Biochemist: The target is a bacterial DinB family protein, or possibly one domain of it: MNTADVAETLATLFRELVHGAPEDGAFVLNRGDHGILASLDRLSADEASLTHDGGASVAAHVEHVYYGLSLMNRWAAGENPFLDANWATAWQRGTVTDTEWAERRATLRDACMQWLGTIGVPRDVNRLEMNGIFGSVAHMAYHIGAMRQIDRRLKGPSAND

The starting minibinder has 84 residues: HIKFDSDDEKFDFLVEKAGEFTEKYYNDNSQGTQNLIKAAIAEMSEDTAEDFAMLLSFKTQAEDDPKIAAALQQLIDLIAEVLS

Predicted starting complex, target first:
Amino acid sequence: MNTADVAETLATLFRELVHGAPEDGAFVLNRGDHGILASLDRLSADEASLTHDGGASVAAHVEHVYYGLSLMNRWAAGENPFLDANWATAWQRGTVTDTEWAERRATLRDACMQWLGTIGVPRDVNRLEMNGIFGSVAHMAYHIGAMRQIDRRLKGPSAND
Amino acid sequence: HIKFDSDDEKFDFLVEKAGEFTEKYYNDNSQGTQNLIKAAIAEMSEDTAEDFAMLLSFKTQAEDDPKIAAALQQLIDLIAEVLS
Repeated sequence: MNTADVAETLATLFRELVHGAPEDGAFVLNRGDHGILASLDRLSADEASLTHDGGASVAAHVEHVYYGLSLMNRWAAGENPFLDANWATAWQRGTVTDTEWAERRATLRDACMQWLGTIGVPRDVNRLEMNGIFGSVAHMAYHIGAMRQIDRRLKGPSAND
Repeated sequence: HIKFDSDDEKFDFLVEKAGEFTEKYYNDNSQGTQNLIKAAIAEMSEDTAEDFAMLLSFKTQAEDDPKIAAALQQLIDLIAEVLS
């Protein structure tokens, strides 16, 4: 397995998670799934802000996912962002207004597009950096699953929808 | 500074220290414990300590327990202190 094949595979999986399953088949999501970005567009700010049983809201999950991608994007741009990372703030913004929700979705989309363009380009990395890159794709999938358990409206259509 | 024969050896060392230091700080967050952890971090090269912060950030990202996440974040902050 070479570096170019790894980069192309990672981009394929990440693109599916954010933009949806391709017509000719998917590796993670069901056929017809439009991915997380389109799914989030189906929620109002009030729905994205709902919590239950002490769990995080969808808006909080989106902020958390965005923060992780923002660190990876800064790292890929040549920064060392991990020394000043503060993960506590990523969970504290779980209630959003209409304007904040629209902005948060747009900000997530921009970070996803930037990261997709980054991981699709082969590069030499050490094992820890590879864990970060692979982990970013797994982290997106994990939180898509978590958000879909919070609100079923985020689920992609089945083949019958 | 601590030296490694391979990238895999460094990675395994950092994973082990992440677990060890998180448990130690979680059980005793005194300044004395923090100073012992900082002394151990100072034995790492600058590049190794930077990798440690990166690894801890990935672990913090994945952590649902707020007390454990806070311990991981404190370790990142201690690395930043040592490297400042």

Where do they meet?

Structural biologist: Binder helix 3 lies across a hydrophobic patch formed by target Met72, Trp75, Phe82, Leu83, Trp87 and Leu128. Helix 1 sits against target Arg127, and helix 4 along the target loop carrying Leu83. All structures and binding outcomes here come from a prediction model, not from measurement.

Biochemist: Is the binder predicted to bind better with Ala71Ile?

Structural biologist: Yes, better, and this candidate becomes the current lead. Neither side chain at this helix 4 position keeps contact with the target, so the interface doesn't explain the gain. Isoleucine may improve the binder's own packing.

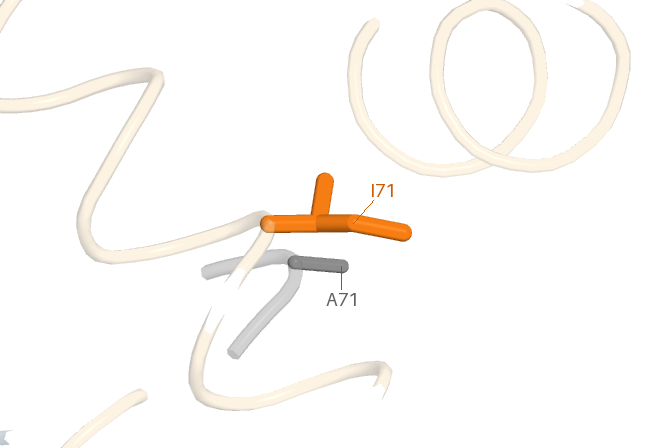
Ala71Ile, with the old side chain gray and the new orange; target residues, blue in close-ups, are too distant to appear here. Dashes in these pictures mark polar contacts in a single prediction; the text follows the consensus of the predictions, so the two can differ.

Biochemist: Is predicted binding lower or higher after Phe11Asp with Met54Trp?

Structural biologist: Far lower. In the current lead, Phe11 on helix 1 rests against target Arg127, Leu128 and Asn131, while Met54 on helix 3 nestles among target Trp75, Phe82, Leu128 and Glu129. The candidate cannot be placed reliably on the target. Burying a charge or crowding a pocket could each be responsible.

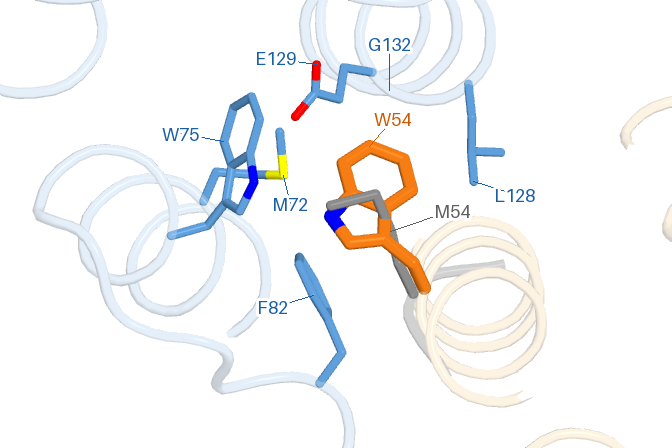
Met54Trp among target Met72, Trp75, Phe82, Leu128, Glu129 and Gly132.

Biochemist: Compare the candidate carrying Glu50Gln and Thr60Ala with the current lead: which is expected to bind more tightly?

Structural biologist: The candidate, so both helix 3 changes are kept. Binder position 50 still touches target Asn80, and position 60 still meets target Trp87. Removing a charge may help, as may alanine's preference for helices, but neither change can be credited alone.

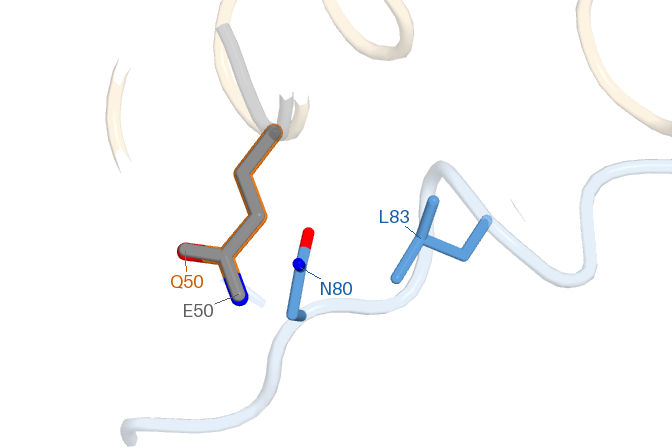
Glu50Gln beside target Asn80 and Leu83.

Biochemist: Is the candidate with Asp8Tyr and Gln61Asn a stronger binder in the model?

Structural biologist: No, equivalent, and the current lead stays. On helix 1, Tyr8 leans on target Arg127 where aspartate forms a salt bridge. On helix 3, the shorter Asn61 loses target His139 but keeps Trp87 and adds a hydrogen bond to His64. Binder Ser57 trades its backbone hydrogen bond to target Trp87 for packing. These exchanges may roughly cancel.

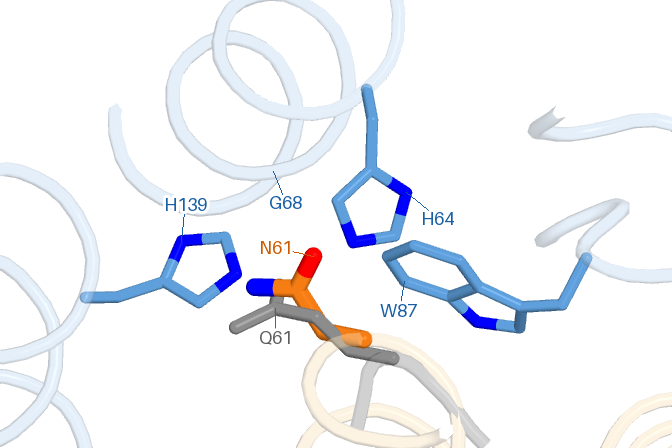
Gln61Asn with target His64, Gly68, Trp87 and His139.

Biochemist: True or false: with Ala53Met, the binder is no longer predicted to bind as well as the current lead.

Structural biologist: True, and by a wide margin. Ala53 on helix 3 fits against target Phe82 and Leu83, whereas methionine keeps only the leucine. Binder Gln50 also loses target Asn80, and binder Gln73 loses target Asn86 and Trp87. That suggests the longer side chain pushes the target loop away.

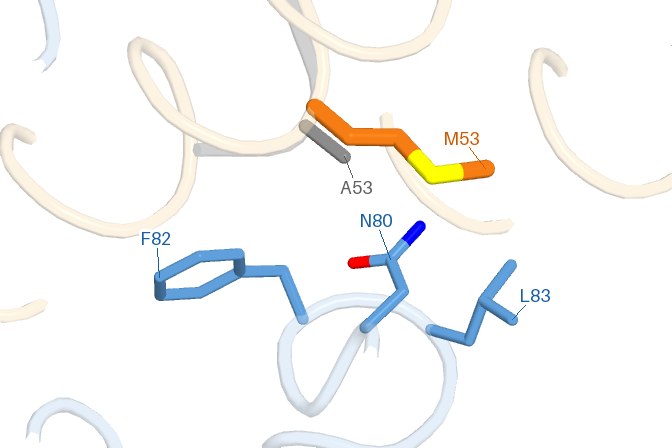
Ala53Met near target Asn80, Phe82 and Leu83.

Biochemist: Does Gln61Thr do anything to binding at all?

Structural biologist: Yes, it weakens predicted binding. Threonine retains glutamine's contacts with target His64, Trp87 and His139. Binder Ser57 swaps its backbone hydrogen bond to target Trp87 for packing, but that also happens in the neutral Asn61 candidate. The contacts leave the cause open; perhaps threonine's branched side chain suits the helix poorly.

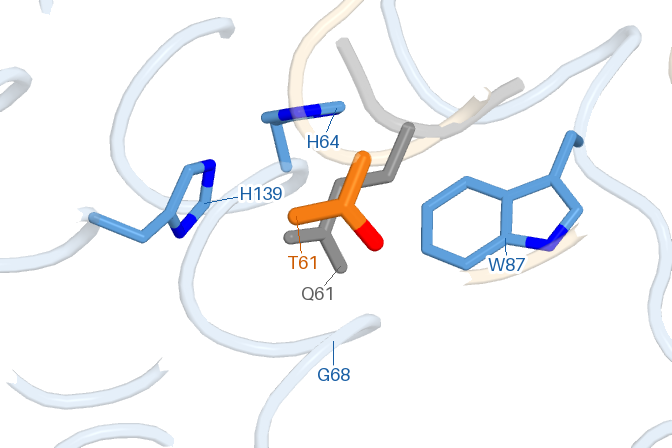
Gln61Thr beside target His64, Gly68, Trp87 and His139.

Biochemist: Does the modelled binder hold the target better with Leu83Gln?

Structural biologist: No, about the same. The binder's Leu83, on helix 4, lies against the target's own Leu83, which glutamine only grazes. Binder Ile76 loses that leucine too, and binder Ser57 makes the same swap as before. This hydrophobic edge seems to contribute little.

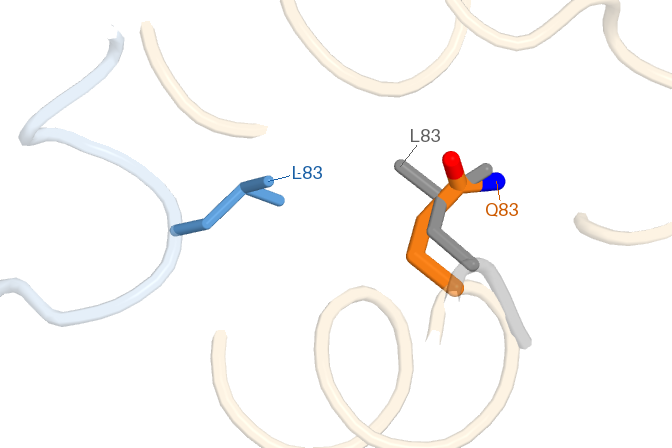
Binder change Leu83Gln next to target Leu83.

Biochemist: Is computed binding lower or higher after Phe11Gln with Phe58Ser?

Structural biologist: Much lower. Binder Gln11 hydrogen-bonds to target Asn131 but gives up the ring's packing. Phe58 on helix 3 contacts target Met72, Phe82, Leu128 and Gly132, while serine holds none of them, and binder Met54 loses target Trp75. Stripping away so much hydrophobic surface is the likely cause, though each ring's share is unknown.

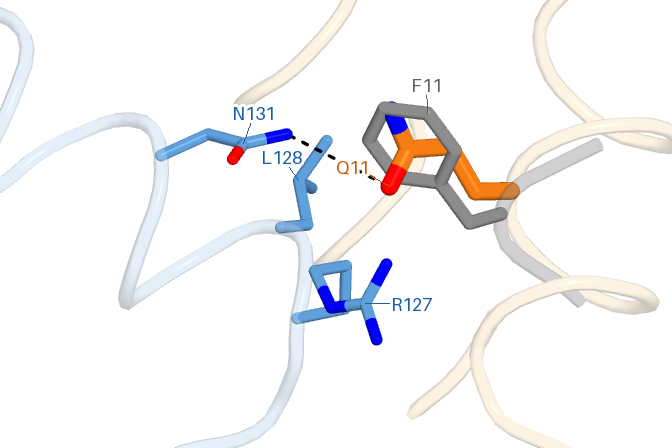
Phe11Gln with target Arg127, Leu128 and Asn131.

Biochemist: Set Phe11Trp with Ala53Leu against the current lead: which binds more tightly in the prediction?

Structural biologist: The current lead, by far. Binder Trp11 keeps target Arg127 and Leu128 but loses Asn131, while binder Leu53 still touches target Phe82 and Leu83. Elsewhere, binder Asp7, Gln50 and Met54 lose target Asn126, Asn80 and Trp75, respectively. Extra bulk may unseat the binder, as Ala53Met also suggests, but tryptophan's part remains uncertain.

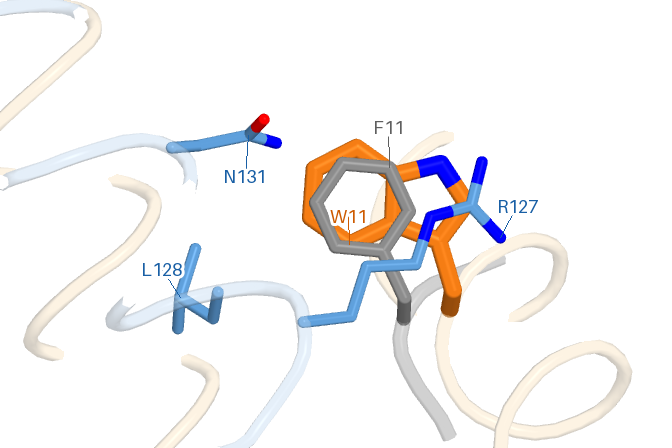
Phe11Trp beside target Arg127, Leu128 and Asn131.

Biochemist: Do Asp8His and Leu55Ala together make a stronger predicted binder?

Structural biologist: No, an equivalent one. Binder His8 gives up the salt bridge to target Arg127 and finds no lasting replacement. Ala55 on helix 3 still reaches target Leu128, as leucine does. The bridge looks dispensable, possibly because binder Asp12 also pairs with that arginine.

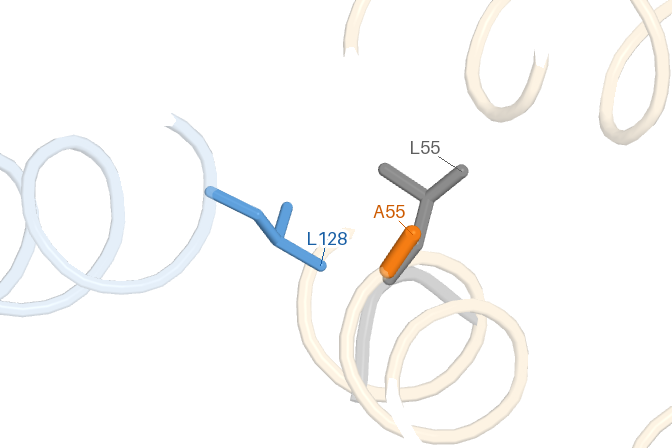
Leu55Ala next to target Leu128.

Biochemist: True or false: with Lys10Arg and Tyr25Leu, expected binding falls short of the current lead's.

Structural biologist: False; it is predicted to bind better, and both helix 1 changes join the current lead. Arg10, like lysine, only brushes target Asn126, and binder position 25 has no stable target contact either way. An effect within the binder is plausible, but the contacts show neither why it helps nor which change matters.

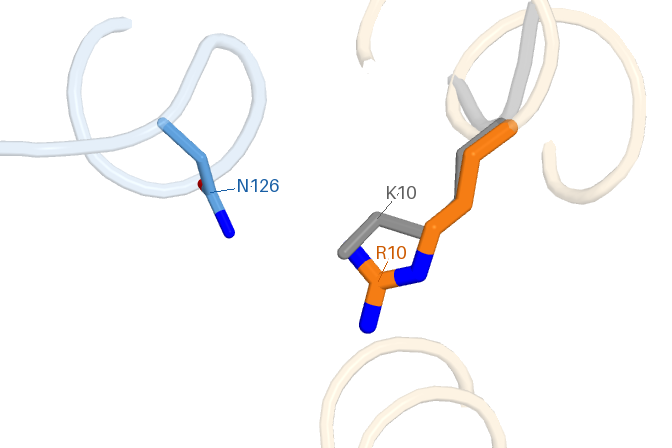
Lys10Arg near target Asn126.

Biochemist: Does Thr48Ser affect binding at all?

Structural biologist: Not really, it is predicted to be neutral. This helix 3 position has no persistent target contact before or after, and serine keeps the hydroxyl while shedding only a methyl group.

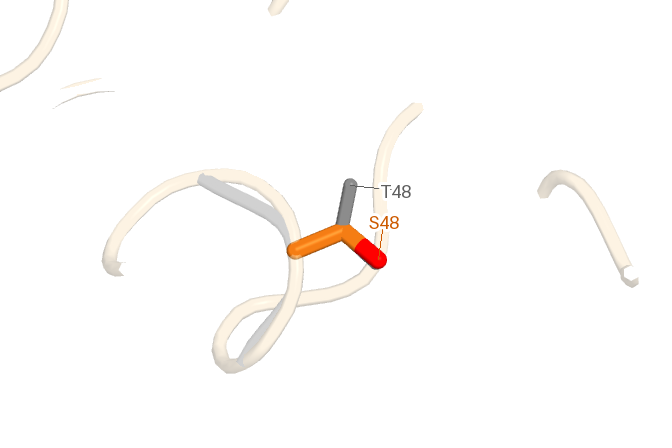
Thr48Ser, with no target residue near enough to draw.

Biochemist: Is the binder expected to bind better with Leu36Lys?

Structural biologist: No, about the same. Neither residue at this helix 2 position engages the target, which may be why replacing a hydrophobic side chain with a charged one is tolerated.

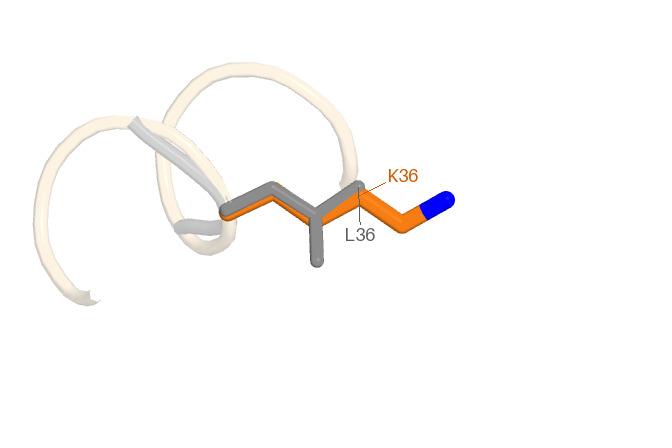
Leu36Lys, with no target residue in range.

Biochemist: Is modelled binding lower or higher after Gln61Tyr with Gln73Met?

Structural biologist: Lower. Binder Tyr61 adds packing against target His64 and Gly68 and a hydrogen bond to His139. On helix 4, Met73 lies along target Ala85, Asn86 and Trp87 but lacks glutamine's hydrogen bonds to that loop's backbone. Binder Ser57 also trades a hydrogen bond to target Trp87 for packing, and bonds to the backbone of target Phe82. The lost polar bonds may outweigh the gains, though neither change is isolated.

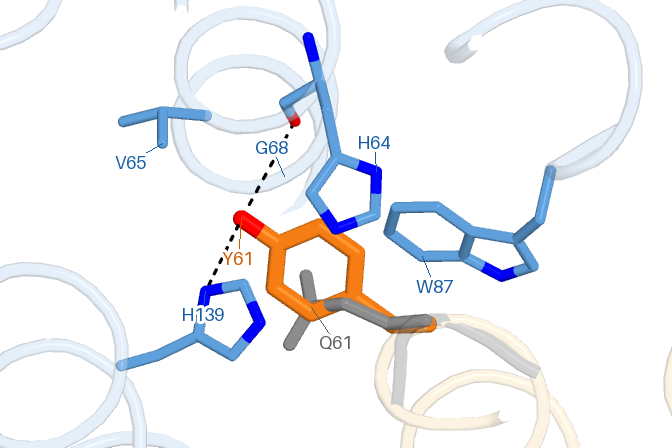
Gln61Tyr among target His64, Val65, Gly68, Trp87 and His139.

Biochemist: Compare Thr33Ser with the current lead: which is predicted to bind more tightly?

Structural biologist: Neither; they look equivalent. The change exchanges similar hydroxyl side chains on helix 2, and neither keeps in touch with the target.

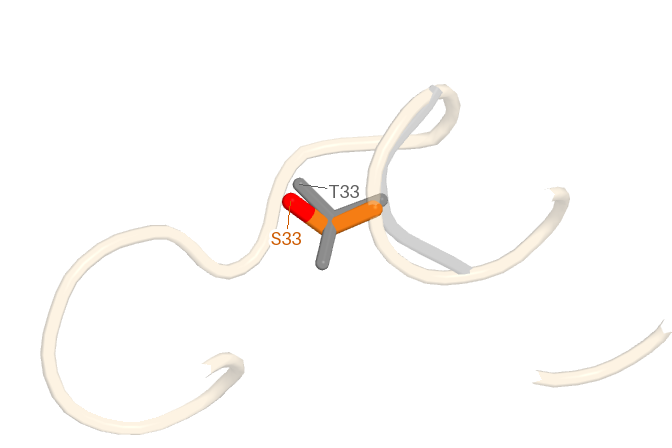
Thr33Ser, with no target residue close enough to show.

Biochemist: Is Thr33Ser combined with Ile37Val a stronger binder in the model?

Structural biologist: No, equivalent, so neither is kept. Each change trims a carbon from a helix 2 side chain that has no sustained target contact in either form.

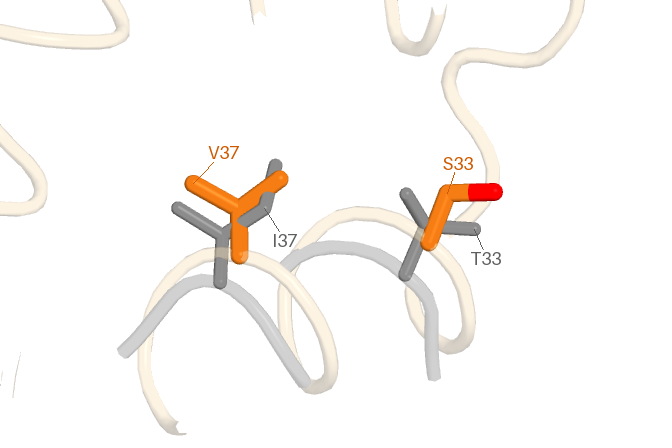
Thr33Ser and Ile37Val, with no target residue near enough to appear.

Biochemist: Which design comes out best overall?

Structural biologist: The one carrying Lys10Arg, Tyr25Leu, Glu50Gln, Thr60Ala and Ala71Ile: HIKFDSDDERFDFLVEKAGEFTEKLYNDNSQGTQNLIKAAIAEMSEDTAQDFAMLLSFKAQAEDDPKIAAILQQLIDLIAEVLS

It is predicted to bind far better than the starting design, with a confidently modelled interface.

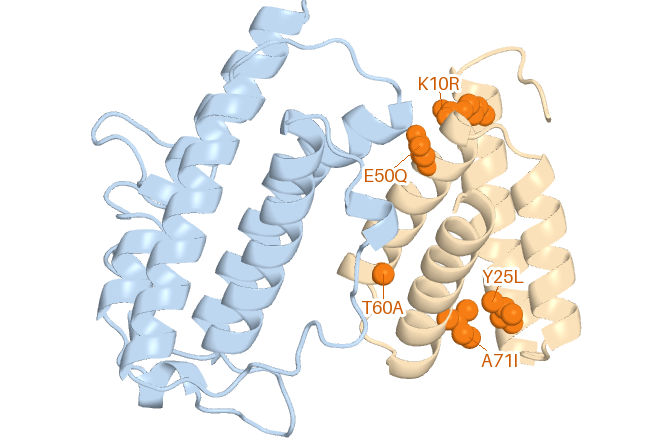
The final complex, with the target pale blue, the binder pale orange and the side chains that differ from the start as orange spheres.

Biochemist: What does this target want from a binder?

Structural biologist: The predictions favor a hydrophobic core of binder Phe11, Met54 and Phe58 around target Leu128, with the latter two also covering target Phe82, though the evidence comes from paired changes. They favor a small alanine at binder position 53 and polar side chains around target Trp87: binder Ser57, an amide at 61, and Gln73 bonding to the loop backbone. Binder aspartates pair with target Arg127, although Asp8 appears replaceable.

The predicted gains come from changes at the rim or away from the interface that leave this core intact. The predictions argue against making the core polar or bulkier, enlarging binder position 53, putting threonine at 61, or pairing tyrosine there with methionine at 73, despite the added contacts.